# Binder design notes: acyl-coenzyme A thioesterase 13

The target is acyl-coenzyme A thioesterase 13 from *Diploscapter pachys*; the sequence used may be one domain of it.

Target sequence: MPFESYITDLIFFNPPNFQHSLNLATFDFERMPNSKHLALVHKFIQTCKNSNNFMRVMGSATPIEVDEDRVKVEFVVDELMTNPHSTLHGGCTATLIDIATTAACLIKRGQPGVSVDLHVSYLAAAQKGETVVLDSVVTKMGKSLAFTKVVFSLRKVKA

Starting binder, the first incumbent: MSEDEKELEKLIDQMEDALLDMRYNILMYIFFGGGPNVEEEFEKKLKEYKELKKKYDELVKKVQ

Structure prediction before any mutation:
């Protein structure tokens, strides 16, 4: 069975500290191909890769599937991402979730949003060297809030 | 395909690229912090998008 964690992330749109609002969603929902959404995620991952802060943990990820409801990436757990037991650090997990869900909501709605409630149940550990699939899906898009679900799975390379 | 239809496709692609750039700047703001350059780049792209949208809307009227 693949490793999975039940995760929800609640995204609030148009936070008070964001001074600009965009009404661009109507055009891009109907016309932007998935390849453009994929390109956005690729570009942001590259920015994370080149950063000098904790955001670098996203930098080794590869986007697998990006559409209007989903940001699905994979990555190999490397030493930077681990706790002293050589498993994926819980804080790193939360950071990767925050990035993926925020990107998924931005793709779907076209407006800025930030996480306001993140609930993570750590049911199994991913080991250093394992390939993890992070699959983030927007499950409900309300007027002021979005709800997302994230599944972490282990990709078995071989027995 | 007519010249007007080819121009519509070009405008759509340009509008999509401007939207992509604006979304990238939003992610930069959220995860790497705001600042004059991020906000200025966003406003620049928003102006570009609005100009493209105006051209697009005018051409759609002409074709229809």
């Amino acid at each position: 069975m693949p490793f999975e964690s039940y995760i929800t992330d609640l995204i609030f749109f148009n936070p008070p500290n964001f001074q600009h609002s965009l009404n661009l969603a109507t055009f891009d929902f109907e016309r932007m191909p998935n390849s453009k959404h994929l390109a956005l995620v690729h570009k942001f991952i590259q920015t994370c890769k080149n950063s000098n802060n904790f955001m670098r943990v996203m930098g080794s990820a590869t986007p697998i599937e990006v559409d209007e409801d989903r940001v699905k990436v994979e990555f190999v757990v490397d030493e930077l991402m681990t706790n002293p037991h050589s498993t994926l650090h819980g804080g790193c997990t939360a950071t990767l979730i925050d990035i993926a869900t925020t990107a998924a909501c931005l793709i779907k709605r076209g407006q800025p949003g930030v996480s306001v409630d993140l609930h993570v149940s750590y049911l199994a550990a991913a080991q250093k060297g394992e390939t993890v699939v992070l699959d983030s899906v927007v499950t409900k898009m309300g007027k002021s809030l979005a709800f997302t679900k994230v599944v972490f799975s282990l990709r078995k390379v071989k027995a | 395909m007519s010249e007007d239809e080819k121009e519509l496709e070009k405008l759509i692609d340009q509008m999509e690229d401007a939207l992509l750039d604006m979304r990238y700047n939003i992610l930069m703001y959220i995860f790497f912090g705001g600042g004059p350059n991020v906000e200025e780049e966003f406003e620049k792209k928003l102006k570009e998008y609005k100009e493209l949208k105006k051209k697009y809307d005018e051409l759609v009227k002409k074709v229809q």

Nothing here was measured in a laboratory: the structures and the binding outcomes are all computational predictions.

## 1. Ile30Arg

Annotation for Ile30Arg, late in the binder's helix 1: predicted to be probably a neutral change. The incumbent stayed. Ile30 had rested against the target's Thr102. Arg30 gave up that contact, formed a salt bridge with the target's Asp98 and lay against its Val114. The new charge pairing may have made up for the lost nonpolar contact.

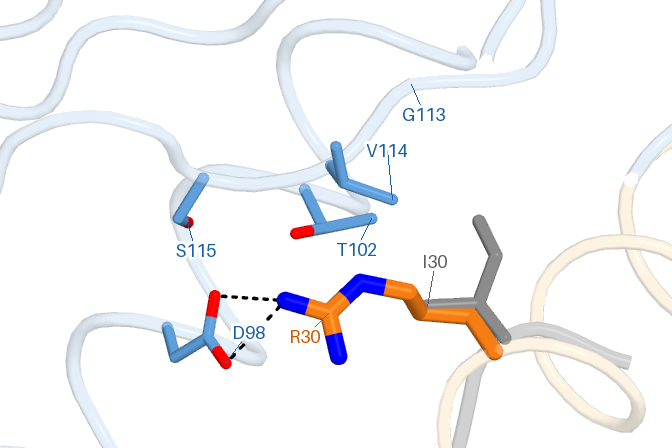
Close-up of Ile30Arg, with the old side chain in gray, the new one in orange and target residues including Asp98, Thr102 and Val114 in blue. Only one of the repeated predictions is pictured each time, with dashes for its possible hydrogen bonds; the text counts only contacts that most of the models share.

## 2. Glu16Phe

In terms of binding, Glu16Phe, in the first half of helix 1, was predicted to be neither a gain nor a loss relative to the incumbent, which was kept. Glu16 had sat against the target's Met32 and Lys36. Phe16 held both and also reached Asp28, Arg31 and Pro33. The wider contact of a large aromatic ring may have offset the loss of a negative charge beside Lys36.

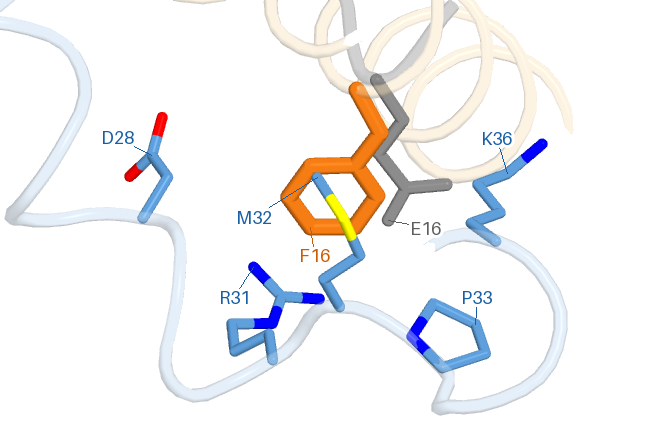
Close-up of Glu16Phe with the target's Asp28, Arg31, Met32, Pro33 and Lys36.

## 3. Glu43Lys

Judged against the incumbent, Glu43Lys, in helix 2, conferred no predicted change in binding to the target, and the incumbent stayed. Glu43 had no lasting contact with the target, and Lys43 only grazed its Ser21. Even a full reversal of charge probably mattered little because this position sat at the margin of the interface.

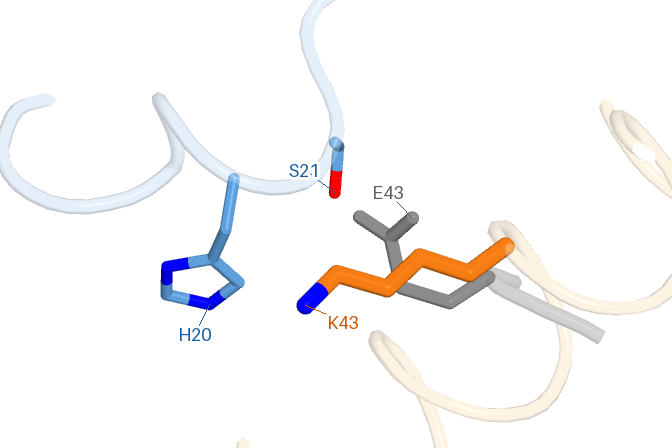
Close-up of Glu43Lys with the target's His20 and Ser21.

## 4. Tyr24Phe

Entry for the Tyr24Phe variant, in the middle of helix 1. Predicted verdict: equivalent binder, so the incumbent was unchanged. Tyr24 had lain against the target's Lys43 and Phe44 and hydrogen-bonded to its Thr47. Phe24, lacking the hydroxyl, lost that hydrogen bond but kept the other two contacts and added Leu40. The ring appeared to matter more here than the hydroxyl.

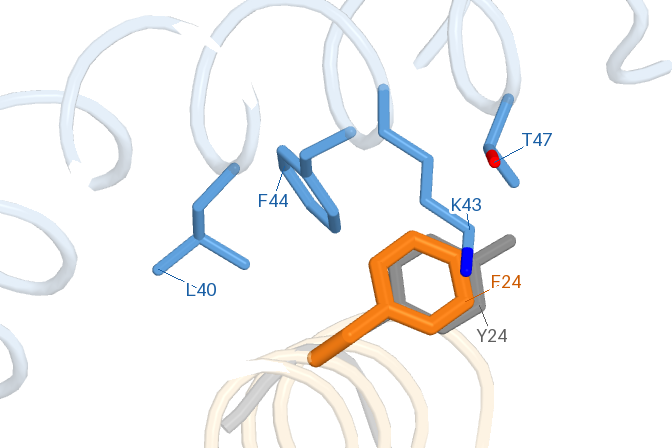
Close-up of Tyr24Phe with the target's Leu40, Lys43, Phe44 and Thr47.

## 5. Tyr29Phe and Phe31Ser

Annotation for Tyr29Phe with Phe31Ser, both near the end of helix 1: predicted to be probably a much worse binder. The incumbent stayed. Tyr29 had touched the target's Phe18 and hydrogen-bonded to the backbone of its Asn17. Phe31 had been surrounded by Phe44, Met55, Asp98, Ile99 and Thr102. The model could place neither new side chain reliably. Small, polar Ser could not replace an aromatic ring in so nonpolar a setting, which may explain much of the loss, but this trial alone could not separate the two substitutions.

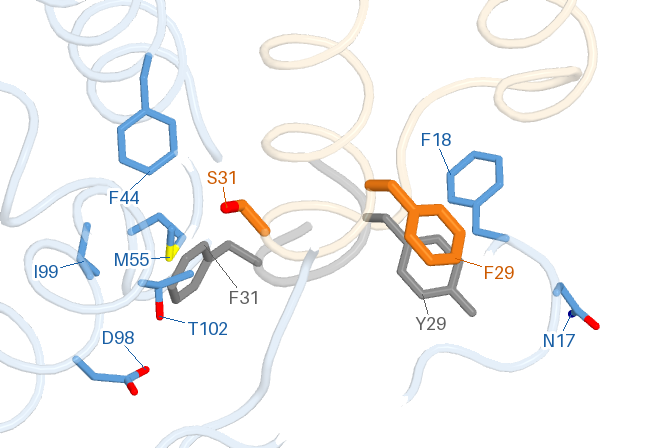
Close-up of Tyr29Phe and Phe31Ser with target residues including Asn17, Phe18, Phe44, Met55 and Ile99.

## 6. Ile26Arg

In terms of binding, Ile26Arg, in the second half of helix 1, was predicted to be a step backward from the incumbent, which was retained. Ile26 had rested on the target's Leu106 and Pro112. Arg26 still touched both and added Phe18, but neighboring binder residues lost ground: Tyr24 and Phe32 each let go of Phe44, and Phe31 let go of Asp98. A likely reason is that a charged side chain was poorly suited to these nonpolar surroundings, where it found no acidic partner.

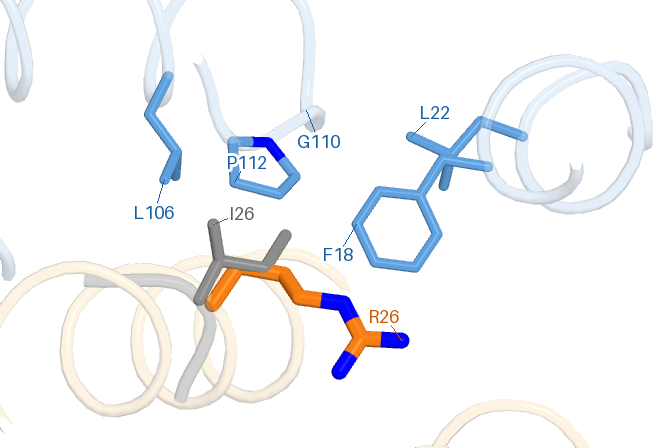
Close-up of Ile26Arg with the target's Phe18, Leu22, Leu106, Gly110 and Pro112.

## 7. Phe42Val

Judged against the incumbent, Phe42Val, early in helix 2, conferred diminished predicted binding to the target, and the incumbent stayed. Phe42 had packed against the target's Leu22, whereas Val42 made no lasting contact. Val was probably too small to reach across. Elsewhere, binder residues Leu19 and Leu46 gained contacts with Phe29 and Ala25, while Met15 lost Phe27.

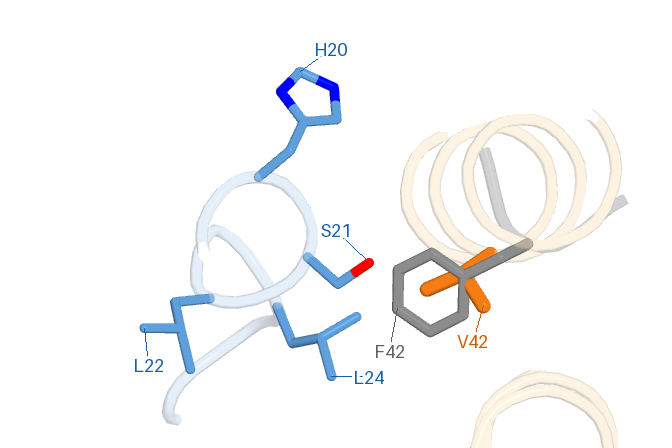
Close-up of Phe42Val with the target's His20, Ser21, Leu22 and Leu24.

## 8. Glu16Ile

Entry for the Glu16Ile variant, a return to the position of trial 2. Predicted verdict: impaired binder, with the incumbent kept. Ile16 retained Glu16's contacts with the target's Met32 and Lys36 and added Pro33. Like Phe16, it gave up the negative charge near Lys36, but it did not gain Phe16's further contacts with Asp28 and Arg31. That narrower reach may be why Ile fared worse than Phe.

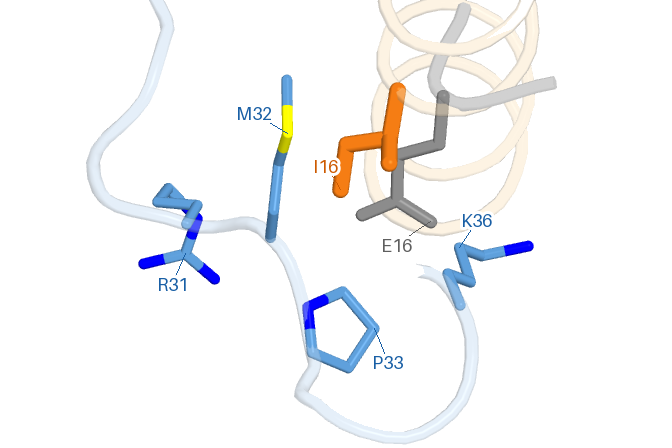
Close-up of Glu16Ile with the target's Arg31, Met32, Pro33 and Lys36.

## 9. Phe31Asn

Annotation for Phe31Asn, at the end of helix 1: predicted to be probably a much worse binder. The incumbent stayed. This time position 31 changed alone. Phe31's contacts with the target's Phe44, Met55, Asp98, Ile99 and Thr102 were replaced by a side chain the model could not settle. Asn is smaller and polar, a probable mismatch for this largely nonpolar pocket. The result also made Phe31Ser a likely major contributor to the loss in trial 5.

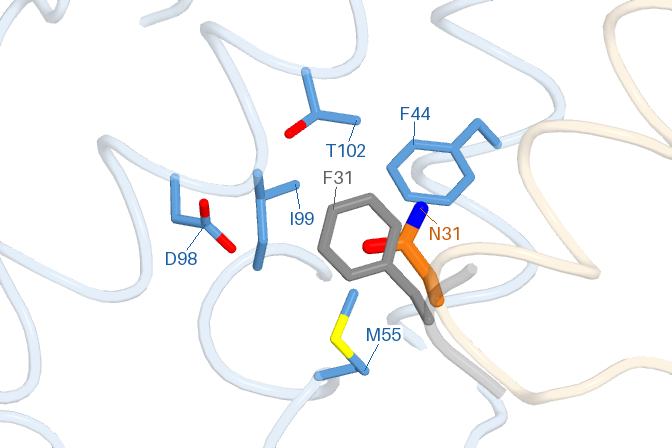
Close-up of Phe31Asn with the target's Phe44, Met55, Asp98, Ile99 and Thr102.

## 10. Asp21Thr and Met28Gln

In terms of binding, Asp21Thr with Met28Gln, both in helix 1, was predicted to be a step backward from the incumbent, which was retained. Asp21 had only brushed the target's Lys43, and Met28 had rested on its Thr47. Neither replacement kept a lasting contact. Loss of a negative charge near Lys43 and of Met28's nonpolar contact may both have counted, but the pair could not be untangled.

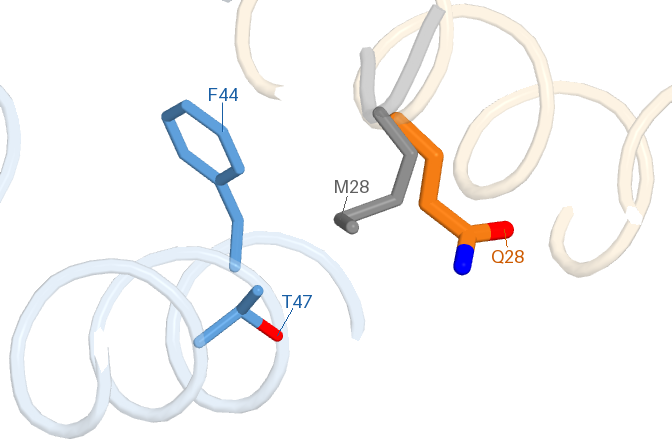
Close-up of Met28Gln with the target's Phe44 and Thr47.

## 11. Tyr29Phe and Phe32Val

Judged against the incumbent, Tyr29Phe with Phe32Val, near the end of helix 1, conferred diminished predicted binding to the target. The incumbent stayed. Phe29 lost the hydrogen bond to the backbone of the target's Asn17 but kept Phe18 and gained Pro15. Phe32 had touched Phe44, Thr47, Cys48, Ser51 and Met55; Val32 kept only Thr47. The smaller side chain's lost contacts offer a plausible reason, though Tyr29Phe may have contributed.

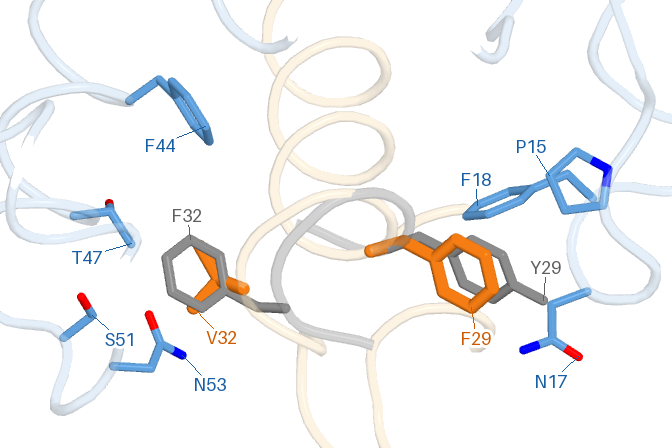
Close-up of Tyr29Phe and Phe32Val with target residues including Pro15, Asn17, Phe18, Phe44 and Thr47.

## 12. Tyr49Phe

Entry for the Tyr49Phe variant, in helix 2. Predicted verdict: improved binder, and it became the new incumbent. Tyr49 had only skimmed the target's Phe27, while Phe49 packed against Phe29. Met15 lost its own contact with Phe27. Removing a polar hydroxyl probably suited this aromatic patch of the target.

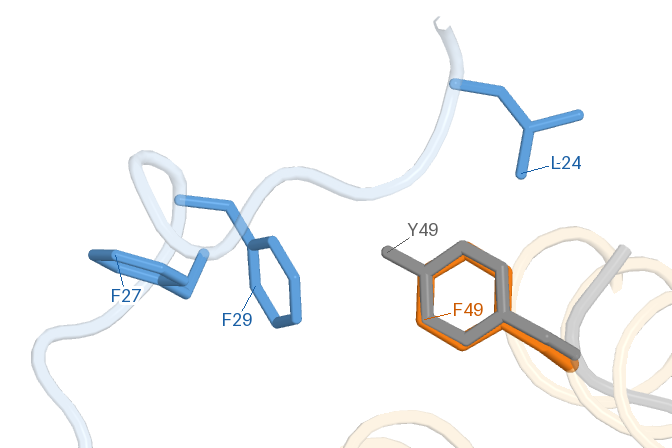
Close-up of Tyr49Phe with the target's Leu24, Phe27 and Phe29.

## 13. Met22Gln

Annotation for Met22Gln, in helix 1 and made on the Phe49 design: predicted to be probably a neutral change. The incumbent stayed. Met22 had no lasting contact with the target in this design, and Gln22 just grazed Ser21. Around it, Ile12, Val38 and Phe42 gained contacts, while Asp21 lost its salt bridge with Lys43 and Phe49 left Phe29. These shifts may have balanced out.

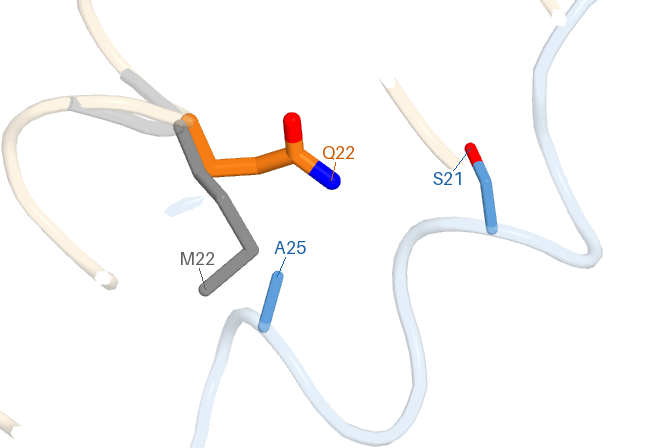
Close-up of Met22Gln with the target's Ser21 and Ala25.

## 14. Leu19Val

In terms of binding, Leu19Val, in helix 1, was predicted to be an improvement over the incumbent, and it was carried forward. Leu19 had rested on the target's Met32; Val19 kept that contact and added Phe29. Asp13's backbone also gained a hydrogen bond to Lys36, and Phe42 gained contact with Phe18. The smaller nonpolar side chain may simply have fitted better here.

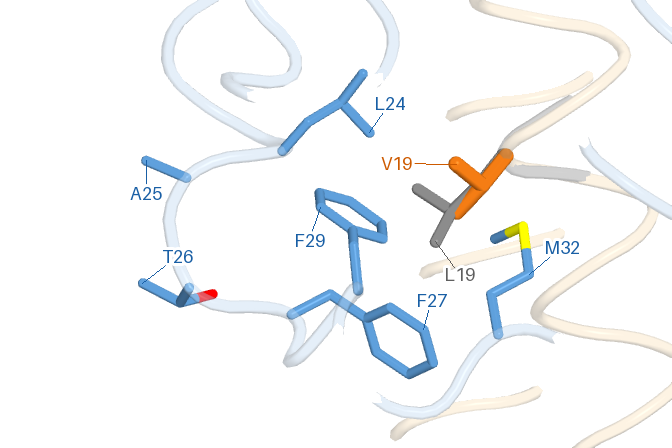
Close-up of Leu19Val with target residues including Leu24, Phe27, Phe29 and Met32.

## 15. Leu20Ile and Met28Lys

Judged against the incumbent, Leu20Ile with Met28Lys, both in helix 1, conferred improved predicted binding to the target and became the new incumbent. Ile20 touched the same target residues as Leu20 had: Met32, Lys36 and Leu40. Lys28, like Met28, lay against Thr47. The hydrogen bond from Asp13's backbone to Lys36 disappeared. The contacts do not explain the gain, nor show which substitution brought it.

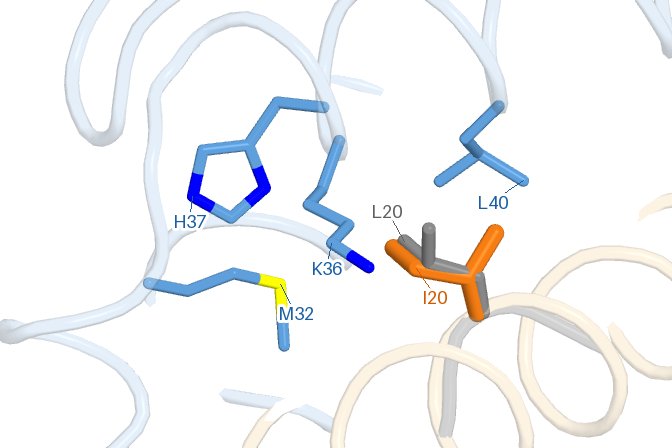
Close-up of Leu20Ile with the target's Met32, Lys36, His37 and Leu40.

## 16. Tyr24His

Entry for the Tyr24His variant, at the position of trial 4. Predicted verdict: equivalent binder, so the incumbent stayed. Tyr24 had lain against the target's Lys43, Phe44 and Thr47, with a hydrogen bond to Thr47. His24 kept that hydrogen bond and the contacts with Lys43 and Phe44, and its side chain added a hydrogen bond to Lys43's backbone. Another aromatic ring probably preserved enough of the original interaction.

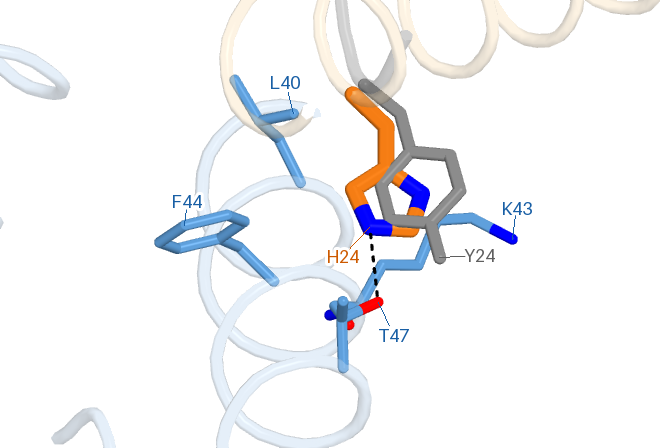
Close-up of Tyr24His with the target's Leu40, Lys43, Phe44 and Thr47.

## The best design

The overall best was the design from trial 15, which carried Leu19Val, Leu20Ile, Met28Lys and Tyr49Phe. It was predicted to be a far better binder than the starting design.

Final binder sequence: MSEDEKELEKLIDQMEDAVIDMRYNILKYIFFGGGPNVEEEFEKKLKEFKELKKKYDELVKKVQ

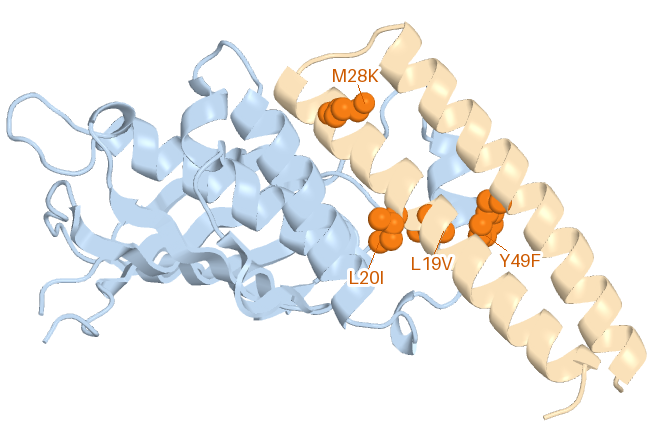
The whole final complex, with the target in pale blue, the binder in pale orange and the side chains that differ from the start as orange spheres.

## What this target wants from a binder

The predictions favored a mostly nonpolar face on helix 1, supported by aromatic residues on helix 2. Phe31 was the clearest anchor: it filled a pocket lined by the target's Phe44, Met55, Ile99 and Thr102, and small polar replacements are best avoided there. Phe32 made similarly broad contacts, but its replacement by Val was tested only alongside Tyr29Phe.

Near the target's Phe27, Phe29 and Met32, the predictions favored Val at 19 and Phe at 49. Position 42 called for Phe rather than Val. Position 26 favored Ile over Arg, although Arg was tolerated at 30, where the target's Asp98 offered a partner. An aromatic side chain suited position 24, with Tyr, Phe and His predicted to be equivalent.

Beside the target's Lys36, position 16 accepted Glu or Phe but not Ile. Asp13 and Asp17 formed salt bridges with that lysine and seem worth keeping, though neither was tested. At 28, Lys appeared in a favorable pair and Gln in an unfavorable one, so its own effect remains uncertain. Positions 22 and 43 tolerated the changes tried and offered little leverage.